The starting design is a nanobody (VHH) modelled against a mostly helical patch of an MmcQ/YjbR family DNA-binding protein from Alphaproteobacteria.

Target sequence: MATLEDLRRLSLALPGAHEVAYKGDPWFNVGKKTFALFTDGRAIMKLDRGRQELLFEVRPQTFARCKVATVHWSWVELDHLDEAELGELVLEAWSQIVPKKVSRPFLGR

Starting design: DVQLVESGGGLVQAGGSLRLSCAASGFTFSSKAMYWGRQAPGKGREWVSGISSSGSYTYYASSVKGRFTISRDNAKNTLYLQMNNLKPEDTALYYCATKRKGKPLGDGGGAYWGQGTQVTVSS

Predicted complex (target, then binder):
């Protein structure tokens, strides 16, 4: 079962990633952009729309649409994941906000 | 009318492989996420794998991850499931599905389904 500490460790291992506190909650950023955060016992992650579309349908108890204006975010129940799956999601979320030249070596493209 | 026709099932020994196909018609295949589900005797339906409309993102249930590969050919309106290292617990009726507009996929009640193709894995 994955935890906030797993989310923190996996997030901070990625190039440029750092943690900031916002209203007492940990937010994981590259520069001024956020790719993941933890609030009210749940994670919010910036996942690709294609992955969200699948996960909201097949794992709705774990992944739910987070309604934020124009930004595609997902509520994520961390304790429903193993560490390997969390690592994949964190990598995807981070890749959404960094230049492709930075992310490409990590995505195998 | 939406039609989904599965093929490629059969009897196979444990450790073997099968490739399932699903021919789709009656909708714009390239605009829809597609799914494979299965139902074993005496069990409820479960989602096995899914693939986004473009094919760029895939989903696998933990029980099949690393053994099954979903793919699609949008030019041929065909969905595939490559099943490797098959186990007796993979024995089930396999069906392809797509979501009905405006309904959640759920356990399958919000989906169009094919008739299914039987996969039987002997030990």
């Amino acid at each position: 079962m994955a935890t906030l500490e797993d989310l923190r460790r996996l997030s901070l291992a990625l190039p440029g990633a750092h943690e900031v506190a916002y209203k007492g909650d940990p937010w994981f950023n590259v520069g001024k952009k956020t790719f993941a955060l933890f609030t009210d016992g749940r994670a919010i992650m910036k996942l690709d729309r294609g992955r969200q579309e699948l996960l909201f349908e097949v794992r709705p108890q774990t992944f739910a649409r987070c309604k934020v204006a124009t930004v595609h975010w997902s509520w994520v129940e961390l304790d429903h994941l193993d560490e390997a799956e969390l690592g994949e999601l964190v990598l995807e979320a981070w890749s959404q906000i960094v230049p492709k030249k930075v992310s490409r070596p990590f995505l195998g493209r | 009318d939406v039609q989904l026709v599965e093929s490629g099932g059969g009897l196979v020994q444990a450790g073997g492989s099968l490739r399932l196909s699903c021919a789709a018609s009656g909708f714009t295949f390239s605009s829809k996420a597609m799914y494979w589900g299965r139902q074993a005797p005496g069990k409820g339906r479960e989602w096995v794998s899914g693939i986004s409309s473009s094919g760029s993102y895939t989903y696998y249930a933990s029980s099949v991850k690393g053994r099954f590969t979903i793919s699609r050919d949008n030019a041929k309106n065909t969905l595939y499931l490559q099943m490797n290292n098959l186990k007796p617990e993979d024995t089930a009726l396999y069906y392809c599905a797509t979501k009905r507009k405006g309904k959640p996929l759920g356990d399958g009640g919000g989906a169009y389904w094919g008739q299914g193709t039987q996969v039987t894995v002997s030990s």

Residues are numbered sequentially along each chain, not by an antibody scheme. The binder's Tyr35 (CDR1), Trp47 (framework) and Tyr59 (CDR2) together cover the target's hydrophobic Leu54, Leu55 and Val58, with Tyr59 also reaching target Arg59. Binder Tyr57 in CDR2 hydrogen-bonds to target Asp48, while Lys99 and Leu105 in CDR3 meet target Glu57. All structures and outcomes here are computed predictions, with no experiment behind them.

## Round 1: G106R

Gly106 in CDR3 only grazes target Glu57. Replacing it with arginine is predicted to be neutral, so the starting sequence remains the working design. Arg106 reaches target Pro60 and binder Ala33 gains a backbone hydrogen bond to target Glu53, but these contacts bring no evident benefit.

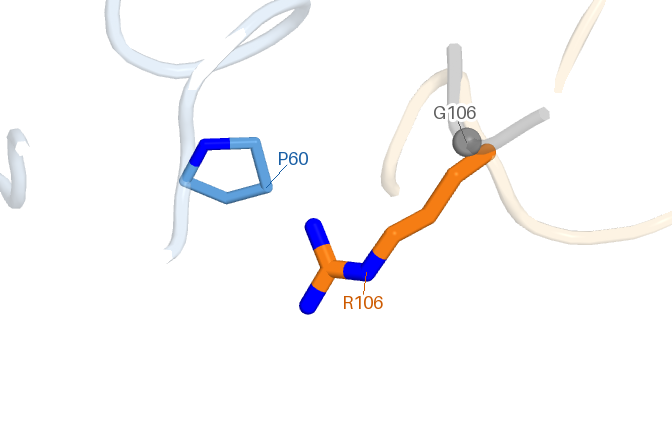
G106R near target Pro60, with the old residue in gray, the new side chain in orange and the target in blue. Here and below, any dashes link polar atoms that lie close in one sampled model; the discussion ignores those that don't recur across predictions.

## Round 2: Y57S

Binder Tyr57 hydrogen-bonds to target Asp48 and lies against Asp48, Gly50 and Arg51. Serine is predicted to stabilize the complex and enters the working design. It keeps the hydrogen bond and the packing against target Gly50 and Arg51, suggesting that a small hydroxyl side chain suffices here and fits more easily than a ring.

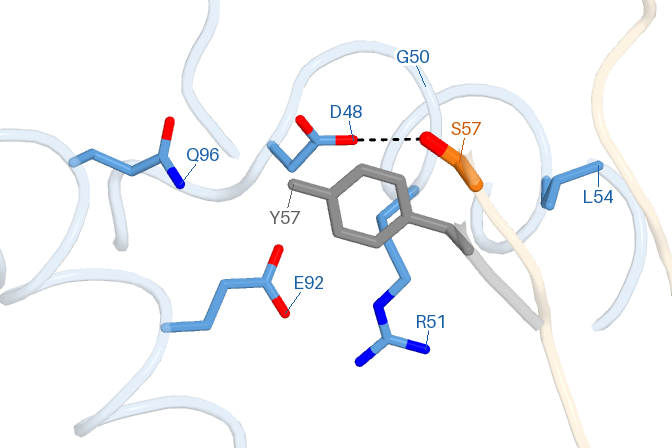
Y57S among target Asp48, Gly50, Arg51 and Leu54.

## Round 3: G50Q

The binder's own Gly50, in CDR2, makes slight contact with target Leu54. Glutamine brings a large predicted loss and is dropped. No reliable pose emerges, possibly because there is little room for a side chain so close to the target helix.

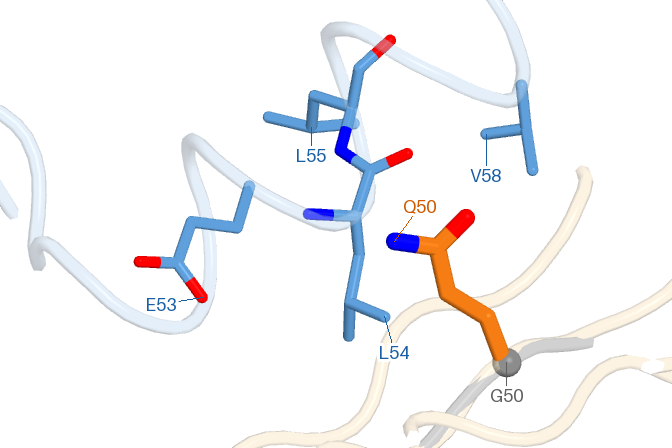
G50Q overlaid on the working design's pose, with target Glu53, Leu54, Leu55 and Val58.

## Round 4: Y59N

Binder Tyr59 now spans target Leu54, Leu55, Val58 and Arg59. Asparagine is predicted to be strongly deleterious. It retains only target Leu55, and the pose shifts: binder Trp47 and Ser62 find new hydrogen bonds, but Ser57 loses its bond to target Asp48 and Tyr35 leaves target Leu54. A short polar amide probably covers this hydrophobic surface poorly.

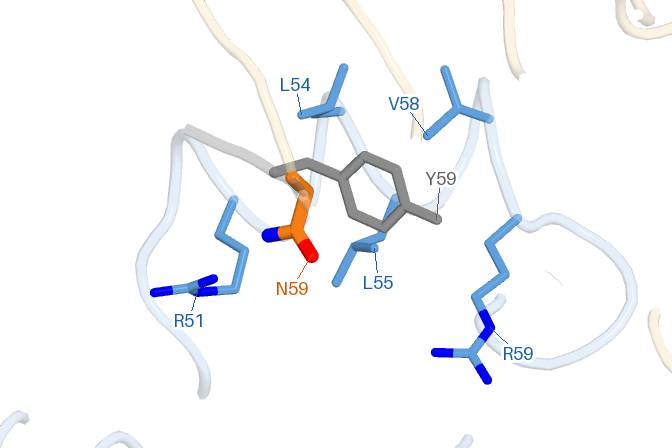
Y59N facing target Leu54, Leu55, Val58 and Arg59.

## Round 5: S52T

Ser52 in CDR2 just brushes target Leu54. Threonine gives a predicted gain and is carried forward. It rests against target Gly50 and Leu54, and binder Lys99 gains a salt bridge with target Glu57. The added methyl group likely fills space beside the target's glycine.

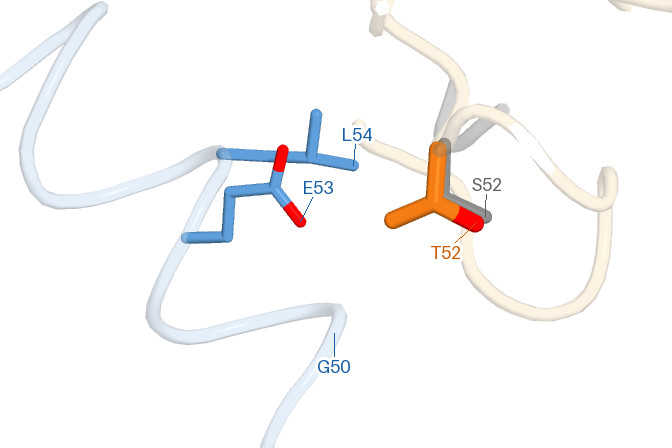
S52T beside target Gly50, Glu53 and Leu54.

## Round 6: G106A

Binder Gly106, still in marginal contact with target Glu57, becomes alanine. The predicted effect is neutral, and the working design stands. Like arginine, alanine meets target Pro60, a contact that seems to be worth little.

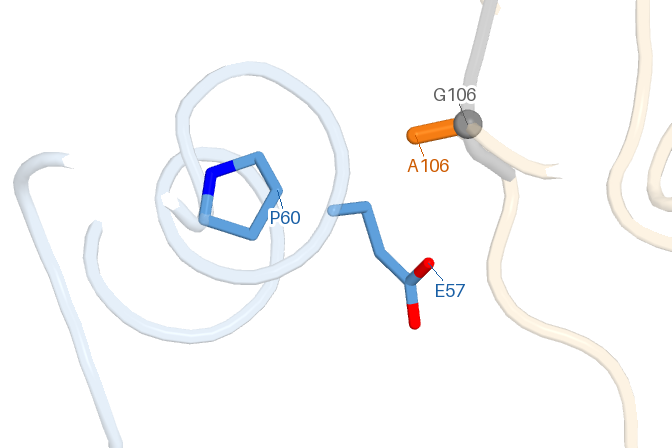
G106A with target Glu57 and Pro60.

## Round 7: K103G

Lys103 in CDR3 has no consistent contact with the target. Glycine is predicted to destabilize the complex severely, leaving no dependable pose. The contacts do not explain this, though an indirect effect on the loop in this particular sequence is possible.

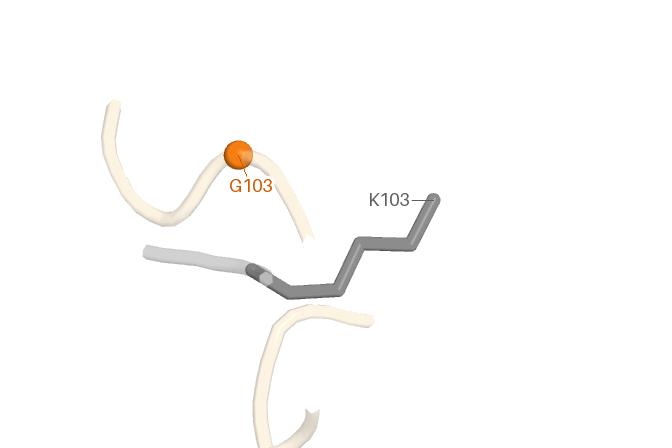
K103G overlaid on the working design's pose, with no target residue near enough to draw.

## Round 8: L105D

Binder Leu105 leans on target Glu57 and hydrogen-bonds to it through the backbone. Aspartate produces a large predicted loss. The variant cannot be placed with confidence, plausibly because a carboxylate next to that glutamate is repelled and also gives up nonpolar packing.

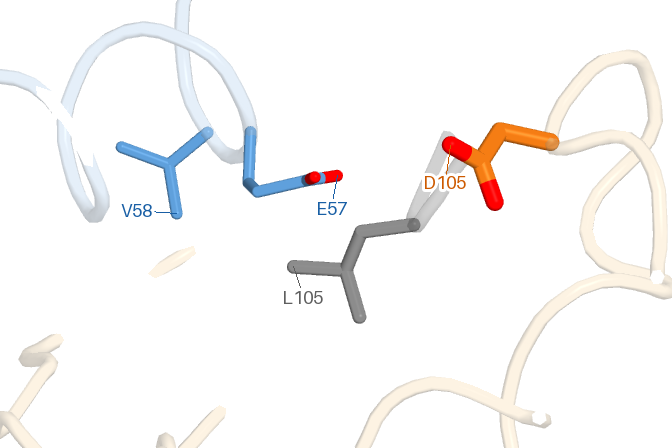
L105D overlaid on the working design's pose, beside target Glu57 and Val58.

## Round 9: A33S, P104R and G106A

Ala33 in CDR1 lightly touches target Glu53 and Leu54, while Pro104 and Gly106 in CDR3 skim target Glu57. Together the changes are predicted to be beneficial, and all three join the working design.

Ser33 hydrogen-bonds to target Glu53. Arg104 hydrogen-bonds to the backbone of target Phe56 and forms a salt bridge with target Glu57, as binder Lys99 loses its own. Ala106 remains peripheral. The new polar contacts are a plausible source of the gain, but no single change can be credited.

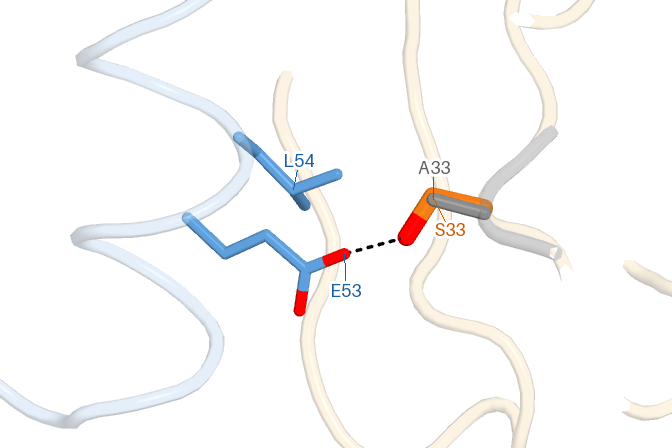
A33S next to target Glu53 and Leu54.

## Round 10: Y59I

Binder Tyr59, lying across target Leu54, Leu55, Val58 and Arg59, becomes isoleucine. The change is predicted to be neutral, so tyrosine stays. Isoleucine keeps the three hydrophobic partners and trades target Arg59 for Arg51. Set beside the asparagine result, this suggests that nonpolar coverage matters more than the ring or its hydroxyl.

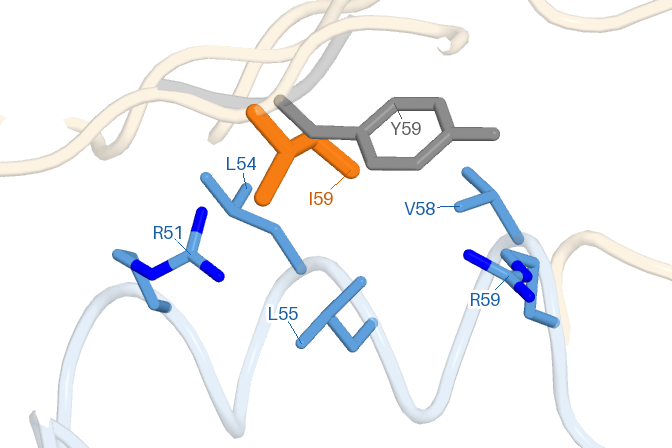
Y59I with target Arg51, Leu54, Leu55, Val58 and Arg59.

## Round 11: I51V, S57Y and Y59F

In CDR2, Ile51 grazes target Leu54, Ser57 hydrogen-bonds to target Asp48, and Tyr59 covers the hydrophobic patch. The combination is predicted to destabilize the complex greatly. Val51 and Phe59 keep their predecessors' contacts, and Tyr57 keeps the hydrogen bond while adding packing against target Asp48, so no lost contact explains the result. A cost from Tyr57 would agree with round 2, but it is not isolated here.

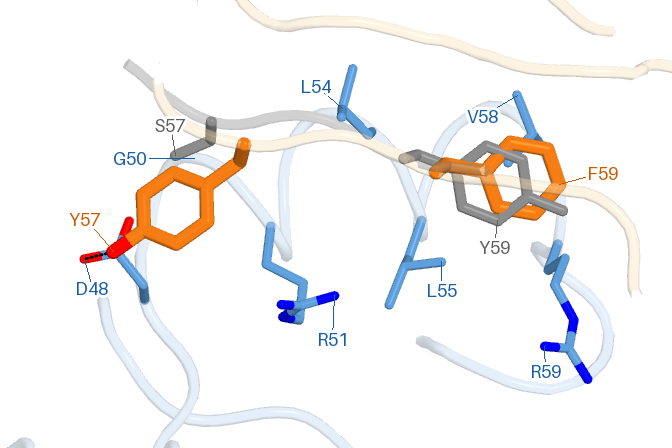
Y59F and S57Y along target Asp48, Gly50, Arg51, Leu54, Leu55, Val58 and Arg59.

## Round 12: K103G

Binder Lys103, still without a steady target partner, again becomes glycine, now next to Arg104. This time the prediction is neutral, and lysine is retained. Gly103 brushes target Glu57, and binder Lys99 regains its salt bridge there. The contrast with round 7 suggests that tolerance for glycine depends on the changes adopted in round 9.

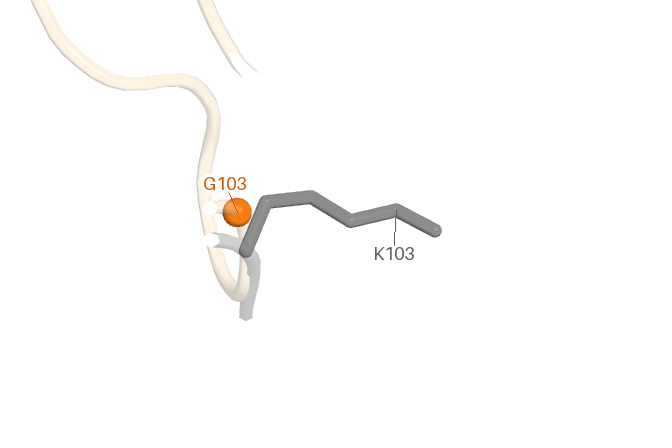
K103G, with no target residue within drawing range.

## Round 13: G50W

Binder Gly50, just touching target Leu54, becomes tryptophan. A large predicted loss follows, with no credible pose. Since a polar and an aromatic side chain both fare badly, crowding is the likeliest cause.

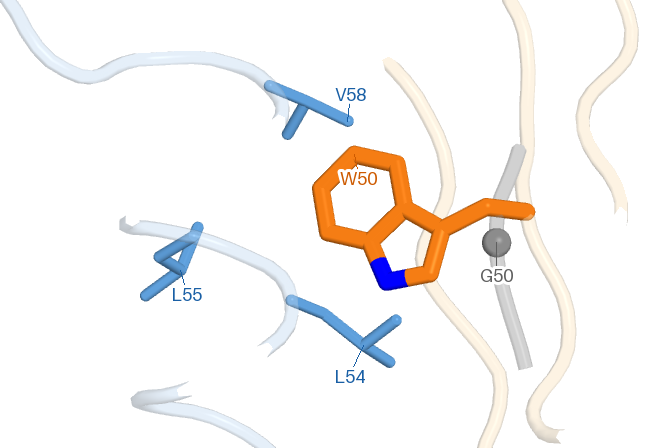
G50W with target Leu54, Leu55 and Val58.

## Round 14: K99E

Binder Lys99 lies against target Glu57. Reversing its charge is predicted to be highly deleterious. No trustworthy pose is found, and as with L105D, the probable cause is repulsion between a new acid and the target's glutamate.

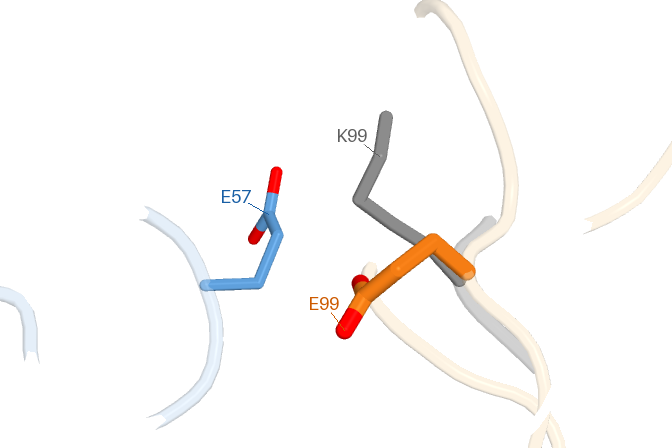
K99E overlaid on the working design's pose, next to target Glu57.

## Round 15: L105V

Binder Leu105, with its packing and backbone hydrogen bond to target Glu57, is shortened to valine. The result is a predicted loss. Valine keeps both interactions and adds target Val58. Elsewhere, however, binder Ser57 loses its packing against target Arg51, and binder Lys65 comes near that arginine's like charge. Branching close to the backbone may shift the fit unfavorably.

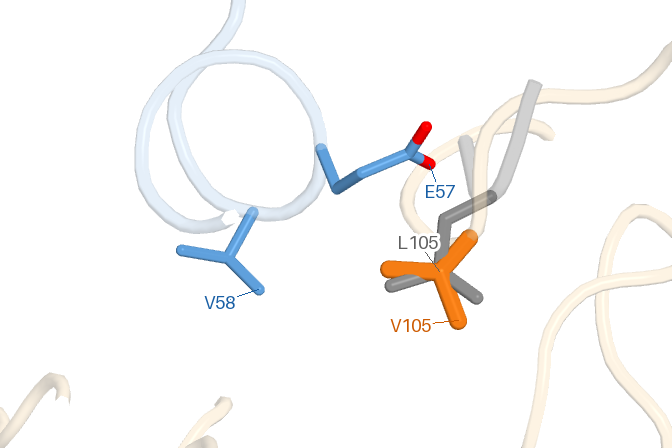
L105V beside target Glu57 and Val58.

## Round 16: I51Y

Binder Ile51 has only a glancing contact with target Leu54. Tyrosine is predicted to destabilize the complex. Its contact is equally slight, and binder Ser57 even gains a hydrogen bond to the backbone of target Arg51. The interface offers no explanation, so the cost may lie in the nanobody's own packing.

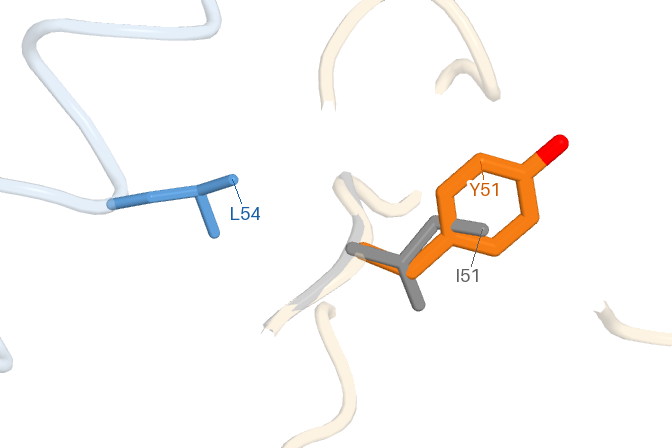
I51Y near target Leu54.

## Round 17: T52I, T58R and K99H

Binder Thr52 sits against target Gly50 and Leu54, binder Thr58 skims target Arg51 and Leu54, and binder Lys99 meets target Glu57. Changing all three gives a large predicted loss. The pose is too uncertain to read. Crowding at position 52 or reduced positive charge at 99 could contribute, but neither can be separated from T58R.

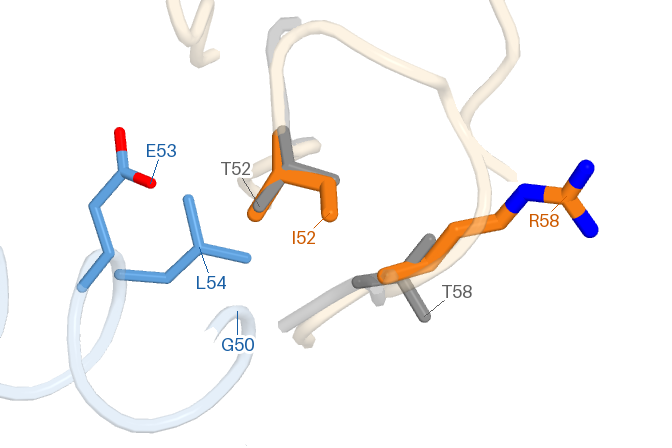
T52I and T58R overlaid on the working design's pose, with target Gly50, Glu53 and Leu54.

## Round 18: S33A, T52S and S57Y

Three binder positions revert to their starting residues. Beforehand, Ser33 and Ser57 hydrogen-bond to target Glu53 and Asp48 respectively, and Thr52 contacts target Gly50 and Leu54. The reversion is predicted to be strongly deleterious. Ala33 touches target Glu53 without the hydrogen bond, Ser52 makes only faint contacts, and binder Tyr59 loses target Leu54, although Tyr57 still bonds to target Asp48. Several earlier gains are probably undone at once.

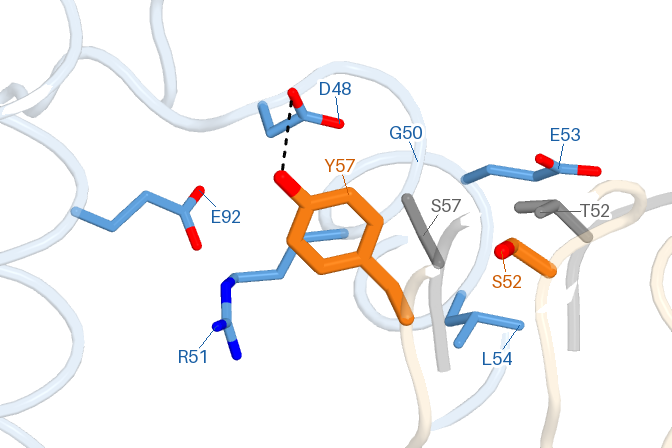
S57Y and T52S among target Asp48, Gly50, Arg51, Glu53 and Leu54.

## Round 19: T52S, K99R and G108P

Binder Thr52 rests on target Gly50 and Leu54, and binder Lys99 on target Glu57, while Gly108 in CDR3 has no regular partner. The set is predicted to be deleterious. Arg99 forms a salt bridge with target Glu57 and Pro108 makes no steady contact, but Ser52 only grazes target Leu54. Lost threonine packing would fit round 5, though the other changes may share the cost.

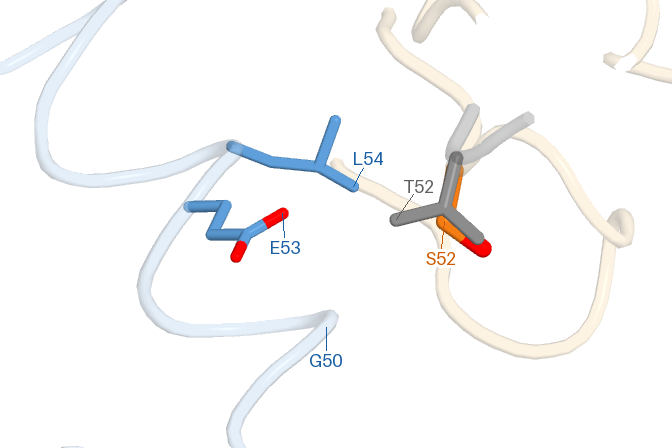
T52S beside target Gly50, Glu53 and Leu54.

## The final design and what the target favors

The best design is the working design from round 9, carrying A33S, S52T, Y57S, P104R and G106A. It represents a large predicted gain over the start, and its interface is modelled with confidence.

Final design: DVQLVESGGGLVQAGGSLRLSCAASGFTFSSKSMYWGRQAPGKGREWVSGITSSGSSTYYASSVKGRFTISRDNAKNTLYLQMNNLKPEDTALYYCATKRKGKRLADGGGAYWGQGTQVTVSS

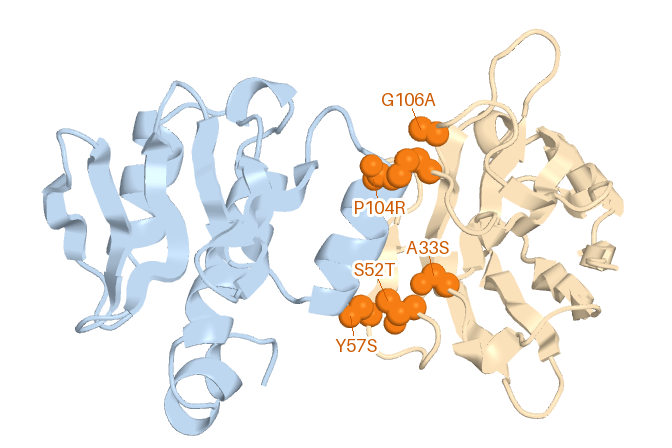
The final complex, with the target in pale blue, the binder in pale orange and side chains that differ from the start as orange spheres.

The predictions favor a hydrophobic center over target Leu54, Leu55 and Val58, supplied by binder Tyr35, Trp47 and position 59. The first two are never varied, and at 59 tyrosine or isoleucine serves where asparagine does not. Around this center they favor small hydroxyl side chains: Ser57 bonding to target Asp48, Thr52 fitting against target Gly50 and Leu54, and, on evidence from combined changes only, Ser33 bonding to target Glu53.

Target Glu57 is best met by positive charge and a backbone hydrogen bond from CDR3, here through Lys99, Arg104 and Leu105, with leucine preferred to valine. Framework Lys65 adds a modelled salt bridge to target Glu88, whose value is untested.

On the binder, the predictions argue against acids at 99 or 105, bulky replacements for Gly50, and tyrosine at 51 or 57. Extra contact from position 106 to target Pro60 is expected to add little on its own.